# Minibinder changes at a tryptophan-centred site on a YopX domain protein

A tryptophan on a target helix lay at the centre of this site, with further aromatic residues on one side and leucines and acidic residues on the other. The target was a YopX protein domain-containing protein from Lentisphaerota. No binding was measured: every structure and outcome here was a computed prediction.

Target sequence: MKKINDKDESPKAVSELNGFKMGDFVKVKDGIKDPDDDKTTIGNWCGRIAEIYDNGIALIKWDSITIRGMNIKNIRKYEKEGFLWGEINLGLYELEKTTPRDNEDDADEEISKILWQCFRKEYFPEYYD

Starting binder sequence: GLPLVLMQLAMVTEMIFEANEMEAKVAEAEAEAKDGATKKKAKAERKAVSDRKERLQLIYKEGMKFKAELEAEEARTGKPSN

Co-folded model of the target and the binder:
Amino acid sequence: MKKINDKDESPKAVSELNGFKMGDFVKVKDGIKDPDDDKTTIGNWCGRIAEIYDNGIALIKWDSITIRGMNIKNIRKYEKEGFLWGEINLGLYELEKTTPRDNEDDADEEISKILWQCFRKEYFPEYYD
Amino acid sequence: GLPLVLMQLAMVTEMIFEANEMEAKVAEAEAEAKDGATKKKAKAERKAVSDRKERLQLIYKEGMKFKAELEAEEARTGKPSN
């Protein structure tokens, strides 16, 4: 991240903004695409707000159901590139509140299982074919 | 099977050892950096190595759970896994 020369010009973390608060369960509005990969549609993906910034951007950590639905080939690519595929930054205007469909720890458990599978597939592929 | 999982865990362990060595190297490079641009690059590299080490540790933990499940299955059925 490029340094700006004044703290007042940097986004600051806040506990709530525009009716959203830390920990809220949210759904990405229909039709939204991944800003870092316009071939991936993330509409209707769900997660929890982990950070809110005063510029209207939020860090969303995906829920277990969203993670389970991700394309494993994309995840293997992201792992090689060091991309943090379990989370995303989105504008609050791209989100709507909804009812939780899993527990907070469920996503971490899914991620760990996928990482183990990705490791086994990458380094021991003969045993998976 | 259990022999394969043990090989996989040994490989993750070696990768964690290598990440620890790299972490030491990038920490030294950061400490020796003489200008802001070089120091910023060294900090970014150190974070990348730290993130990779954390992911390897998660893989190891899950692999140990997988090993335990195989051991329990062998105990229950009386048959070796694979």

The 82-residue minibinder met the site with two helices. Each trial changed the best binder so far, called the parent.

## Trial 1: Positions 40 and 59

The pair p.Lys40Glu/p.Ile59Met was predicted to be unfavorable for binding. On helix 2, Ile59 had rested against target Leu115, Trp116 and Phe119, while Lys40 had no lasting partner. The variant could not be placed reliably, leaving the cause open.

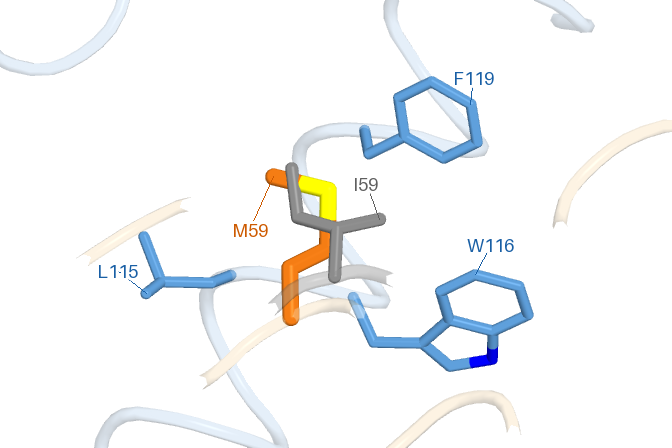
The p.Ile59Met change beside target Leu115, Trp116 and Phe119, with the old side chain gray, the new one orange and target residues blue. Only one of the repeated predictions is pictured each time, with dashes for its possible hydrogen bonds; some don't hold up in repeat predictions, and the text doesn't count them.

## Trial 2: Positions 4 and 12

Per the model, p.Leu4Phe/p.Val12Ile probably impaired recognition of the target. On helix 1, Leu4 had touched target Phe124 and Tyr127, and Val12 target Phe119. Either larger side chain might have crowded these rings, but no dependable complex emerged.

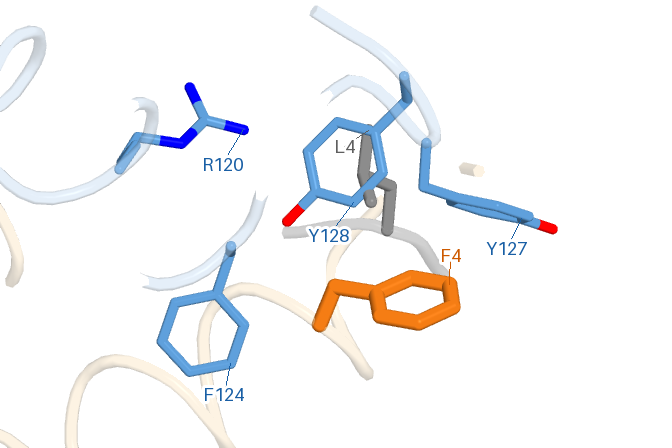
The p.Leu4Phe change with target Arg120, Phe124, Tyr127 and Tyr128.

## Trial 3: Position 8

The p.Gln8Met variant was predicted to bind far tighter than the parent, and replaced it. Gln8, on helix 1, had contacted target Trp116, Arg120 and Phe124, hydrogen bonding to the arginine. Methionine gave up that bond but also reached target Phe119, its flexible, nonpolar chain plausibly suiting the aromatic surroundings. Target Arg120 meanwhile gained contact with binder Leu4 and lost it with binder Phe66.

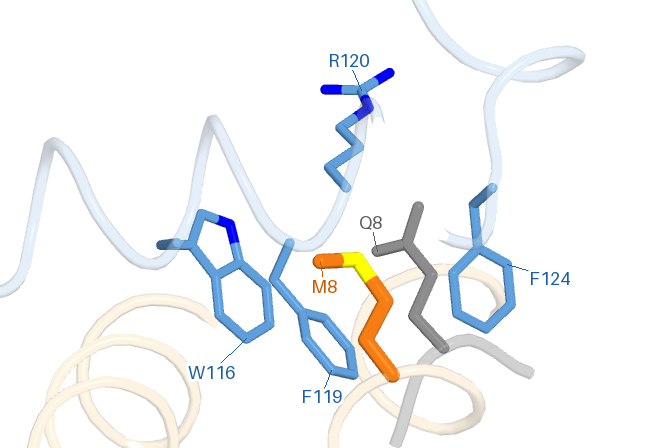
The p.Gln8Met change among target Trp116, Phe119, Arg120 and Phe124.

## Trial 4: Positions 8 and 55

With p.Met8Phe/p.Arg55Leu, computed affinity fell far below the parent's, and no reliable arrangement was found. Leucine could not keep the salt bridge from Arg55, on helix 2, to target Glu79, and a rigid ring may have fitted poorly in Met8's place. The two effects were not separated.

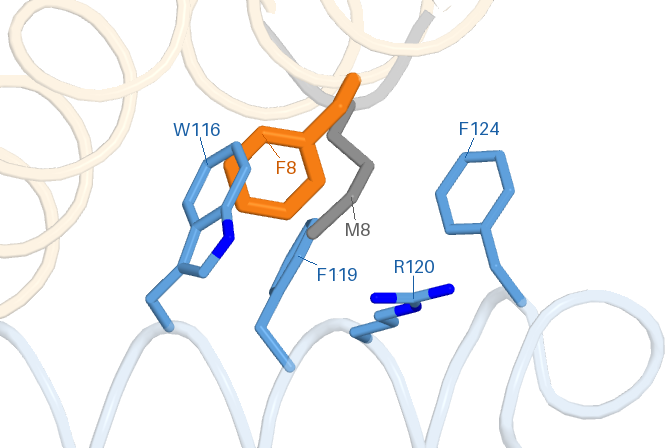
The p.Met8Phe change laid onto the parent's pose, with target Trp116, Phe119, Arg120 and Phe124.

## Trial 5: Position 59

In complex with the target, the p.Ile59Phe variant was predicted to bind far less favorably than the parent. Its position on the target became uncertain, suggesting that the space isoleucine had filled against target Leu115, Trp116 and Phe119 was too tight for a ring.

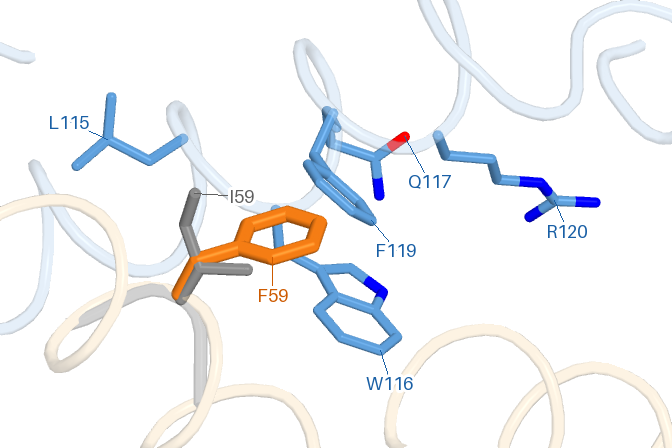
The p.Ile59Phe change laid onto the parent's pose, near target Leu115, Trp116 and Phe119.

## Trial 6: Position 40

The p.Lys40Arg mutant looked like a wash in the predictions, so the parent stayed. Lysine had only grazed target Asp8 and Ser10, and arginine found no consistent partner, as expected of a peripheral position.

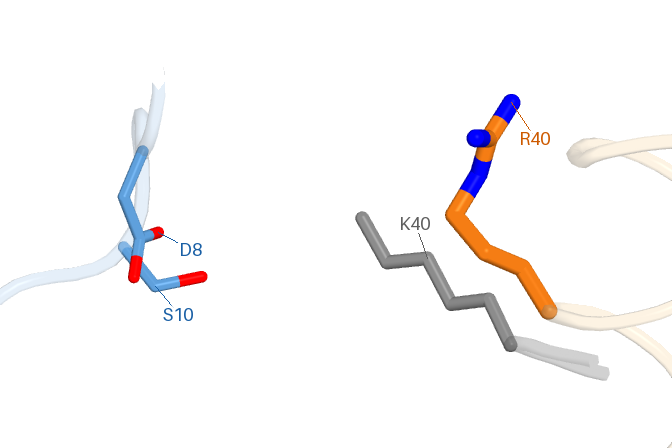
The p.Lys40Arg change with target Asp8 and Ser10.

## Trial 7: Position 55

The p.Arg55Lys change was predicted to be neutral for binding and was not kept. Lysine preserved the positive charge, the salt bridge to target Glu79 and the contact with target Leu115. An added hydrogen bond to the target's Phe83 backbone brought no evident benefit.

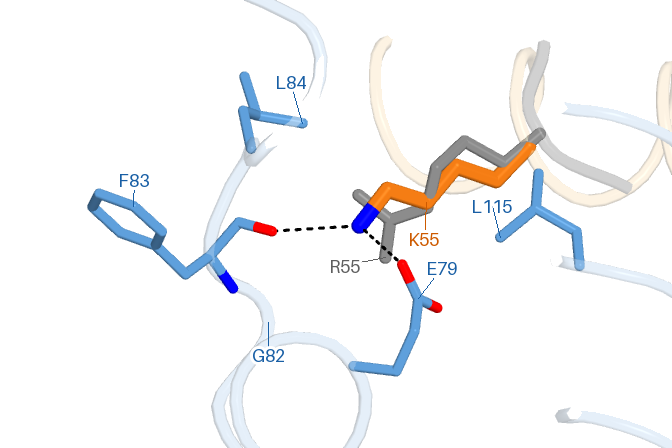
The p.Arg55Lys change with target Glu79, Phe83 and Leu115.

## Trial 8: Positions 54 and 59

According to the model, p.Glu54Arg/p.Ile59Thr probably enhanced recognition, and the variant became the parent. Glu54, on helix 2, had lacked a steady partner, whereas arginine formed a salt bridge with target Asp108. The smaller Thr59 retained isoleucine's contacts with target Leu115, Trp116 and Phe119. Charge pairing was a plausible explanation, though neither change was tried alone.

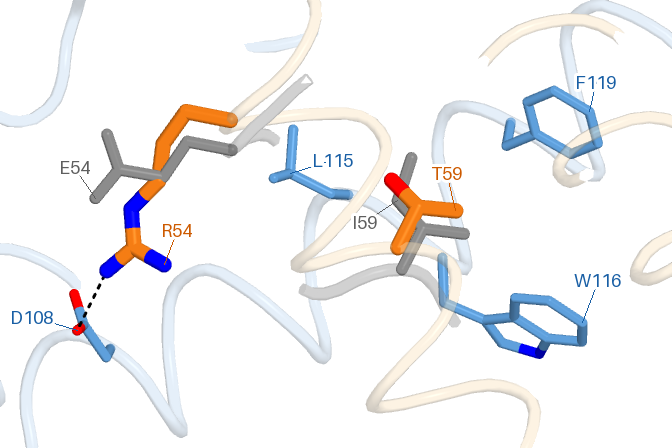
The p.Glu54Arg/p.Ile59Thr changes with target Asp108, Leu115, Trp116 and Phe119.

## Trial 9: Positions 4 and 55

Against the parent, p.Leu4Lys/p.Arg55Ala was expected to bind far more weakly, and it yielded no trustworthy complex. Lysine put a charge where leucine had met target Phe124 and Tyr127. Alanine removed the side chain that had bridged to target Glu79 and touched target Leu84 and Leu115. Either could have been costly.

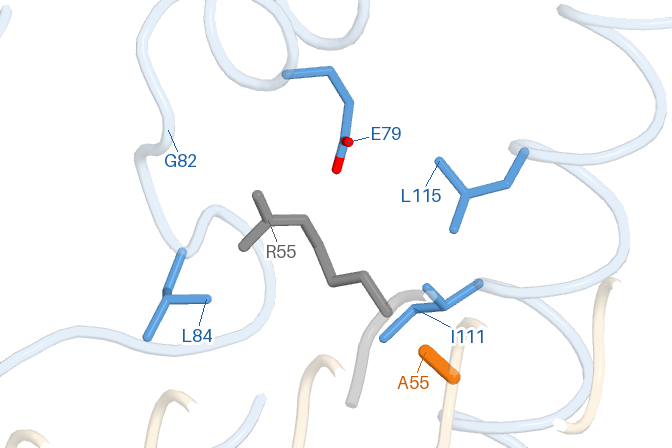
The p.Arg55Ala change with target Glu79, Leu84 and Leu115.

## Trial 10: Positions 4 and 62

For p.Leu4Ile/p.Glu62Trp, predicted affinity roughly matched that of the parent, which was retained. Ile4 still touched target Tyr127 but lost Phe124. On helix 2, Trp62 kept glutamate's contacts with target Ser112, Lys113 and Trp116 and added Glu109, which also formed a salt bridge with binder Lys65. Gains and losses may have cancelled.

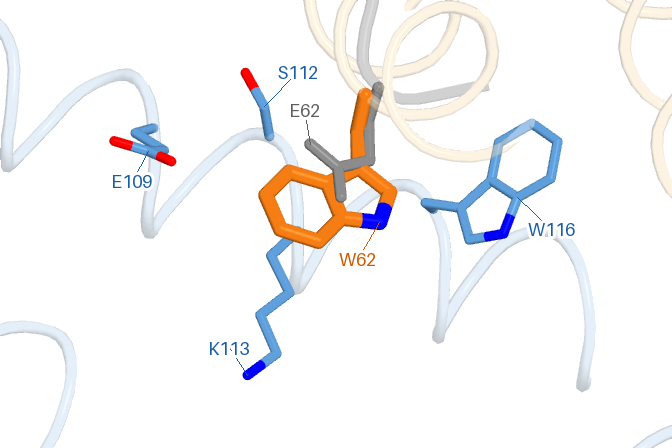
The p.Glu62Trp change with target Glu109, Ser112, Lys113 and Trp116.

## Trial 11: Positions 55 and 66

In the modelled complex, p.Arg55His/p.Phe66Gln bound more favorably than the parent, and both changes were carried forward. His55 traded the salt bridge to target Glu79 for a hydrogen bond, kept target Leu84 and Leu115, and added Trp85. On helix 2, Phe66 had only brushed target Trp116, whereas glutamine lay against it and formed a hydrogen bond. Both seemed to combine polar pairing with a closer fit, and either could have supplied the gain.

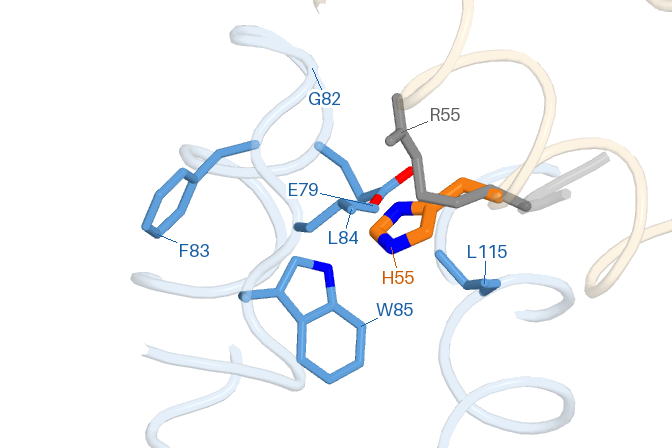
The p.Arg55His change with target Glu79, Leu84, Trp85 and Leu115.

## Trial 12: Positions 8 and 51

The p.Met8Ala/p.Asp51Glu mutant looked like a step backward in the calculations. Alanine still met the target's aromatic rings but no longer reached its Arg120. On helix 2, Glu51 kept aspartate's contact with target Leu84 but approached target Glu87, a possible repulsion. Binder His55 also lost touch with target Leu84.

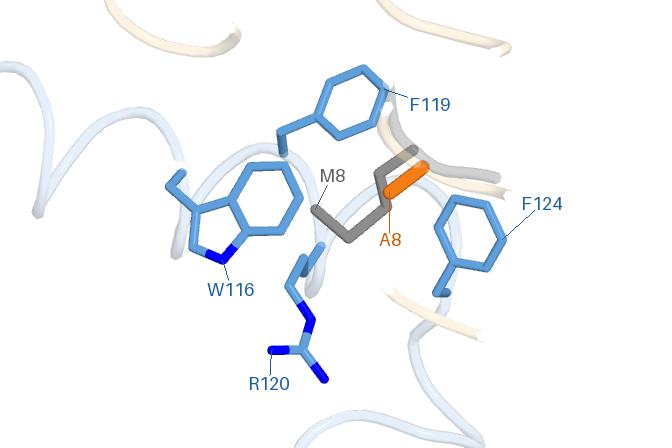
The p.Met8Ala change among target Trp116, Phe119, Arg120 and Phe124.

## Trial 13: Positions 15 and 56

The pair p.Met15Tyr/p.Leu56Ala was computed to be unfavorable for binding. Met15, on helix 1, had leaned against target Phe119 and Tyr123, while tyrosine offered only a hydrogen bond to the latter. Lost nonpolar contact was a likely cause. Position 56 had no steady target partner either way, though alanine could have affected the binder's fold.

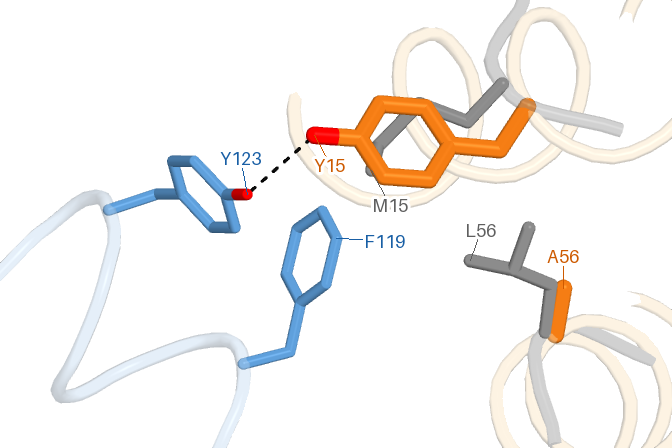
The p.Met15Tyr/p.Leu56Ala changes with target Phe119 and Tyr123.

## Trial 14: Positions 51 and 59

Per the model, p.Asp51Leu/p.Thr59Val probably impaired recognition severely. Yet Leu51 still touched target Leu84, and Val59 still met target Leu115, Trp116 and Phe119. Both changes removed polar groups, but the contacts did not explain the drop.

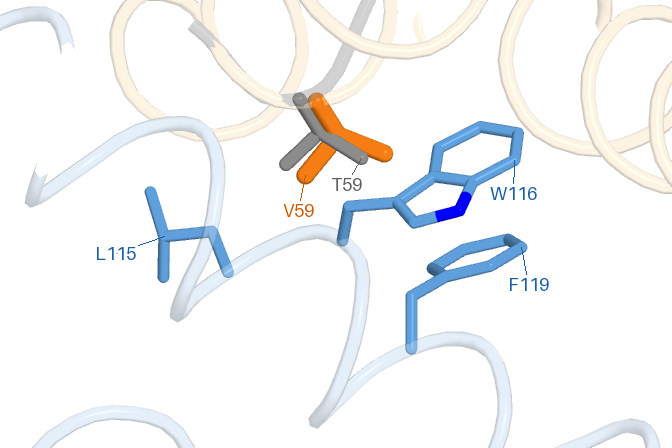
The p.Thr59Val change with target Leu115, Trp116 and Phe119.

## Trial 15: Position 62

The p.Glu62Thr variant and the parent were predicted to bind about equally, and the parent stayed. Threonine kept glutamate's target neighbours and added hydrogen bonds to target Ser112 and the Lys113 backbone. Such bonds may merely have replaced those to water.

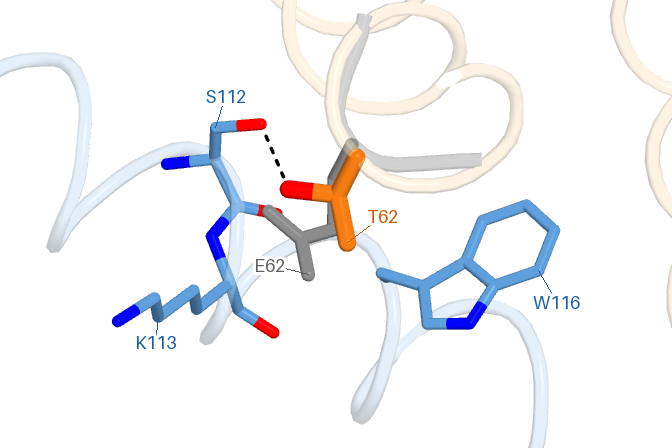
The p.Glu62Thr change with target Ser112, Lys113 and Trp116.

## Trial 16: Positions 8 and 62

With p.Met8Gln/p.Glu62Trp, modelled affinity was level with the parent's, and neither change was kept. Gln8 held all of methionine's contacts, and Trp62 again reached target Glu109. Target Trp116 lost its contact with binder Val5 and its hydrogen bond to binder Gln66. Given trial 3, methionine's advantage apparently depended on the surrounding sequence or was offset here by tryptophan.

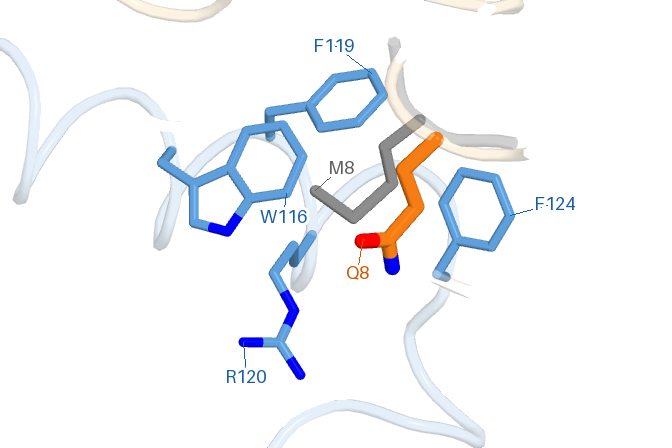
The p.Met8Gln change among target Trp116, Phe119, Arg120 and Phe124.

## Trial 17: Positions 12 and 51

The p.Val12Leu/p.Asp51Val variant was computed to bind less favorably than the parent. Leu12 extended beyond target Phe119 to Trp116, and Val51 kept aspartate's contact with target Leu84. Binder Gln66 lost its hydrogen bond to target Trp116, but that had also happened in trial 16 without a net penalty, so the cause remained unclear.

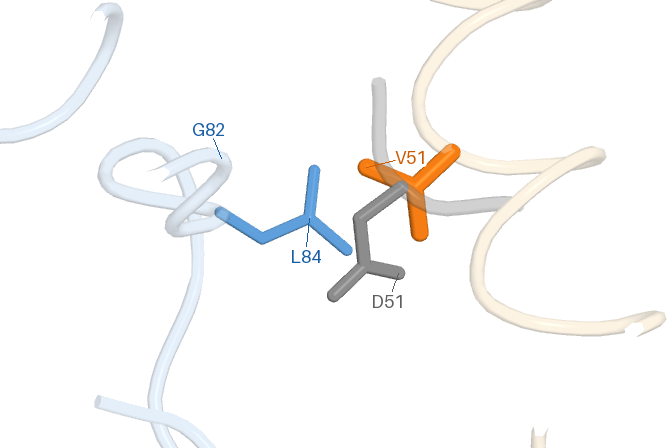
The p.Asp51Val change with target Gly82 and Leu84.

## Trial 18: Positions 8 and 52

The p.Met8Glu/p.Arg52Lys mutant came out about even in the predictions and was not adopted. Glutamate kept methionine's contacts, adding a salt bridge to target Arg120 and a hydrogen bond to target Tyr128. These perhaps balanced the contacts lost between binder Val5 and target Trp116, and between binder Met15 and target Phe119. Position 52 remained without a steady partner.

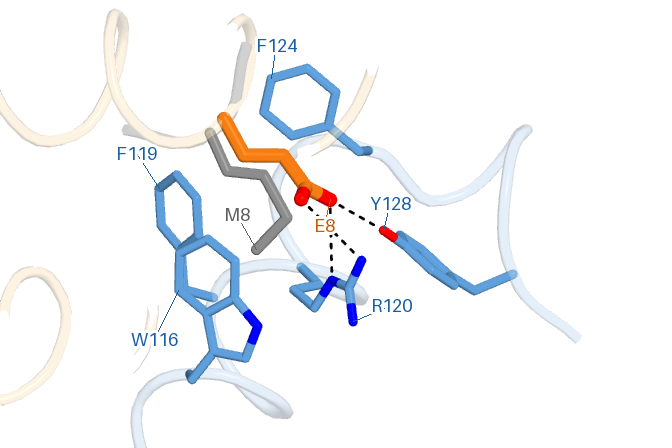
The p.Met8Glu change with target Trp116, Phe119, Arg120, Phe124 and Tyr128.

## Trial 19: Positions 55 and 62

The pair p.His55Gln/p.Glu62Gln was predicted to be unfavorable for binding. Gln55 still touched target Leu84 and Leu115 but lost Glu79 and Trp85, while Gln62 kept glutamate's contacts. This pointed to position 55 without isolating it.

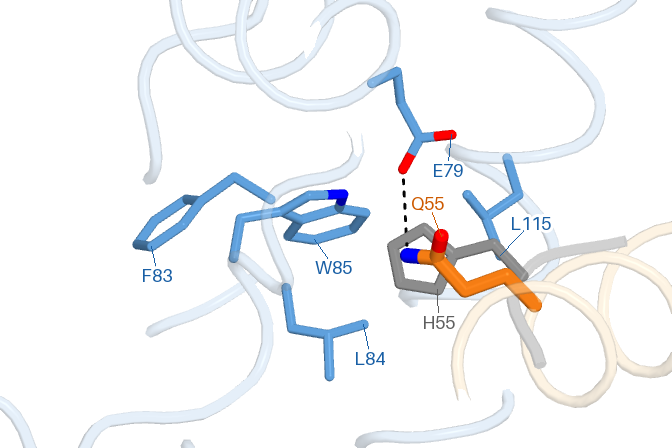
The p.His55Gln change with target Glu79, Leu84, Trp85 and Leu115.

## The resulting design

The best design came from trial 11 and carried p.Gln8Met/p.Glu54Arg/p.Arg55His/p.Ile59Thr/p.Phe66Gln. It was predicted to bind far better than the start, with a confidently modelled interface.

Final binder sequence: GLPLVLMMLAMVTEMIFEANEMEAKVAEAEAEAKDGATKKKAKAERKAVSDRKRHLQLTYKEGMKQKAELEAEEARTGKPSN

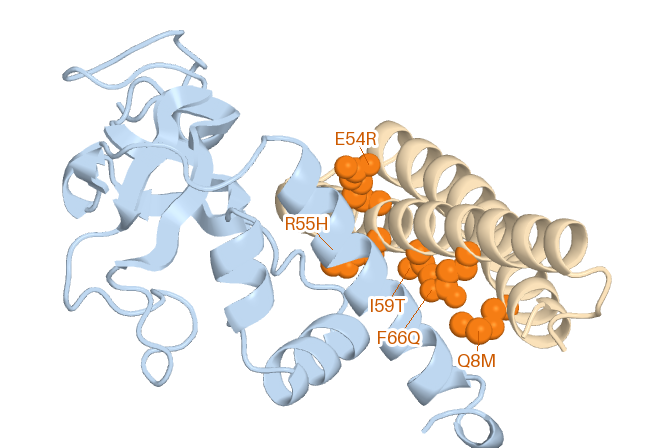
The whole final complex, with the target pale blue, the binder pale orange and side chains that differ from the start as orange spheres.

## What the predictions favored

On helix 1, the predictions favored nonpolar Leu4, Met8, Met11, Val12 and Met15 against the target's aromatic patch of Trp116, Phe119, Tyr123, Phe124 and Tyr127. Position 8 seemed to need a long, flexible side chain: methionine gave the only isolated gain, although glutamine and glutamate held level in later pairs.

On helix 2, they favored a positive charge at 54 facing target Asp108, and a side chain at 55 able to bond with target Glu79, with histidine in the best design. They also favored a compact threonine at 59 and a glutamine at 66 to hydrogen bond with target Trp116. These choices all arose in pairs. Position 62 tolerated both small and large side chains.

The clearest thing to avoid was a bulky ring at 59. Losing the bond from 55 to target Glu79, replacing binder Asp51, enlarging binder Val12, or putting phenylalanine at 4 or 8, lysine at 4, alanine at 8 or tyrosine at 15 also accompanied weaker predicted binding, though always alongside another change.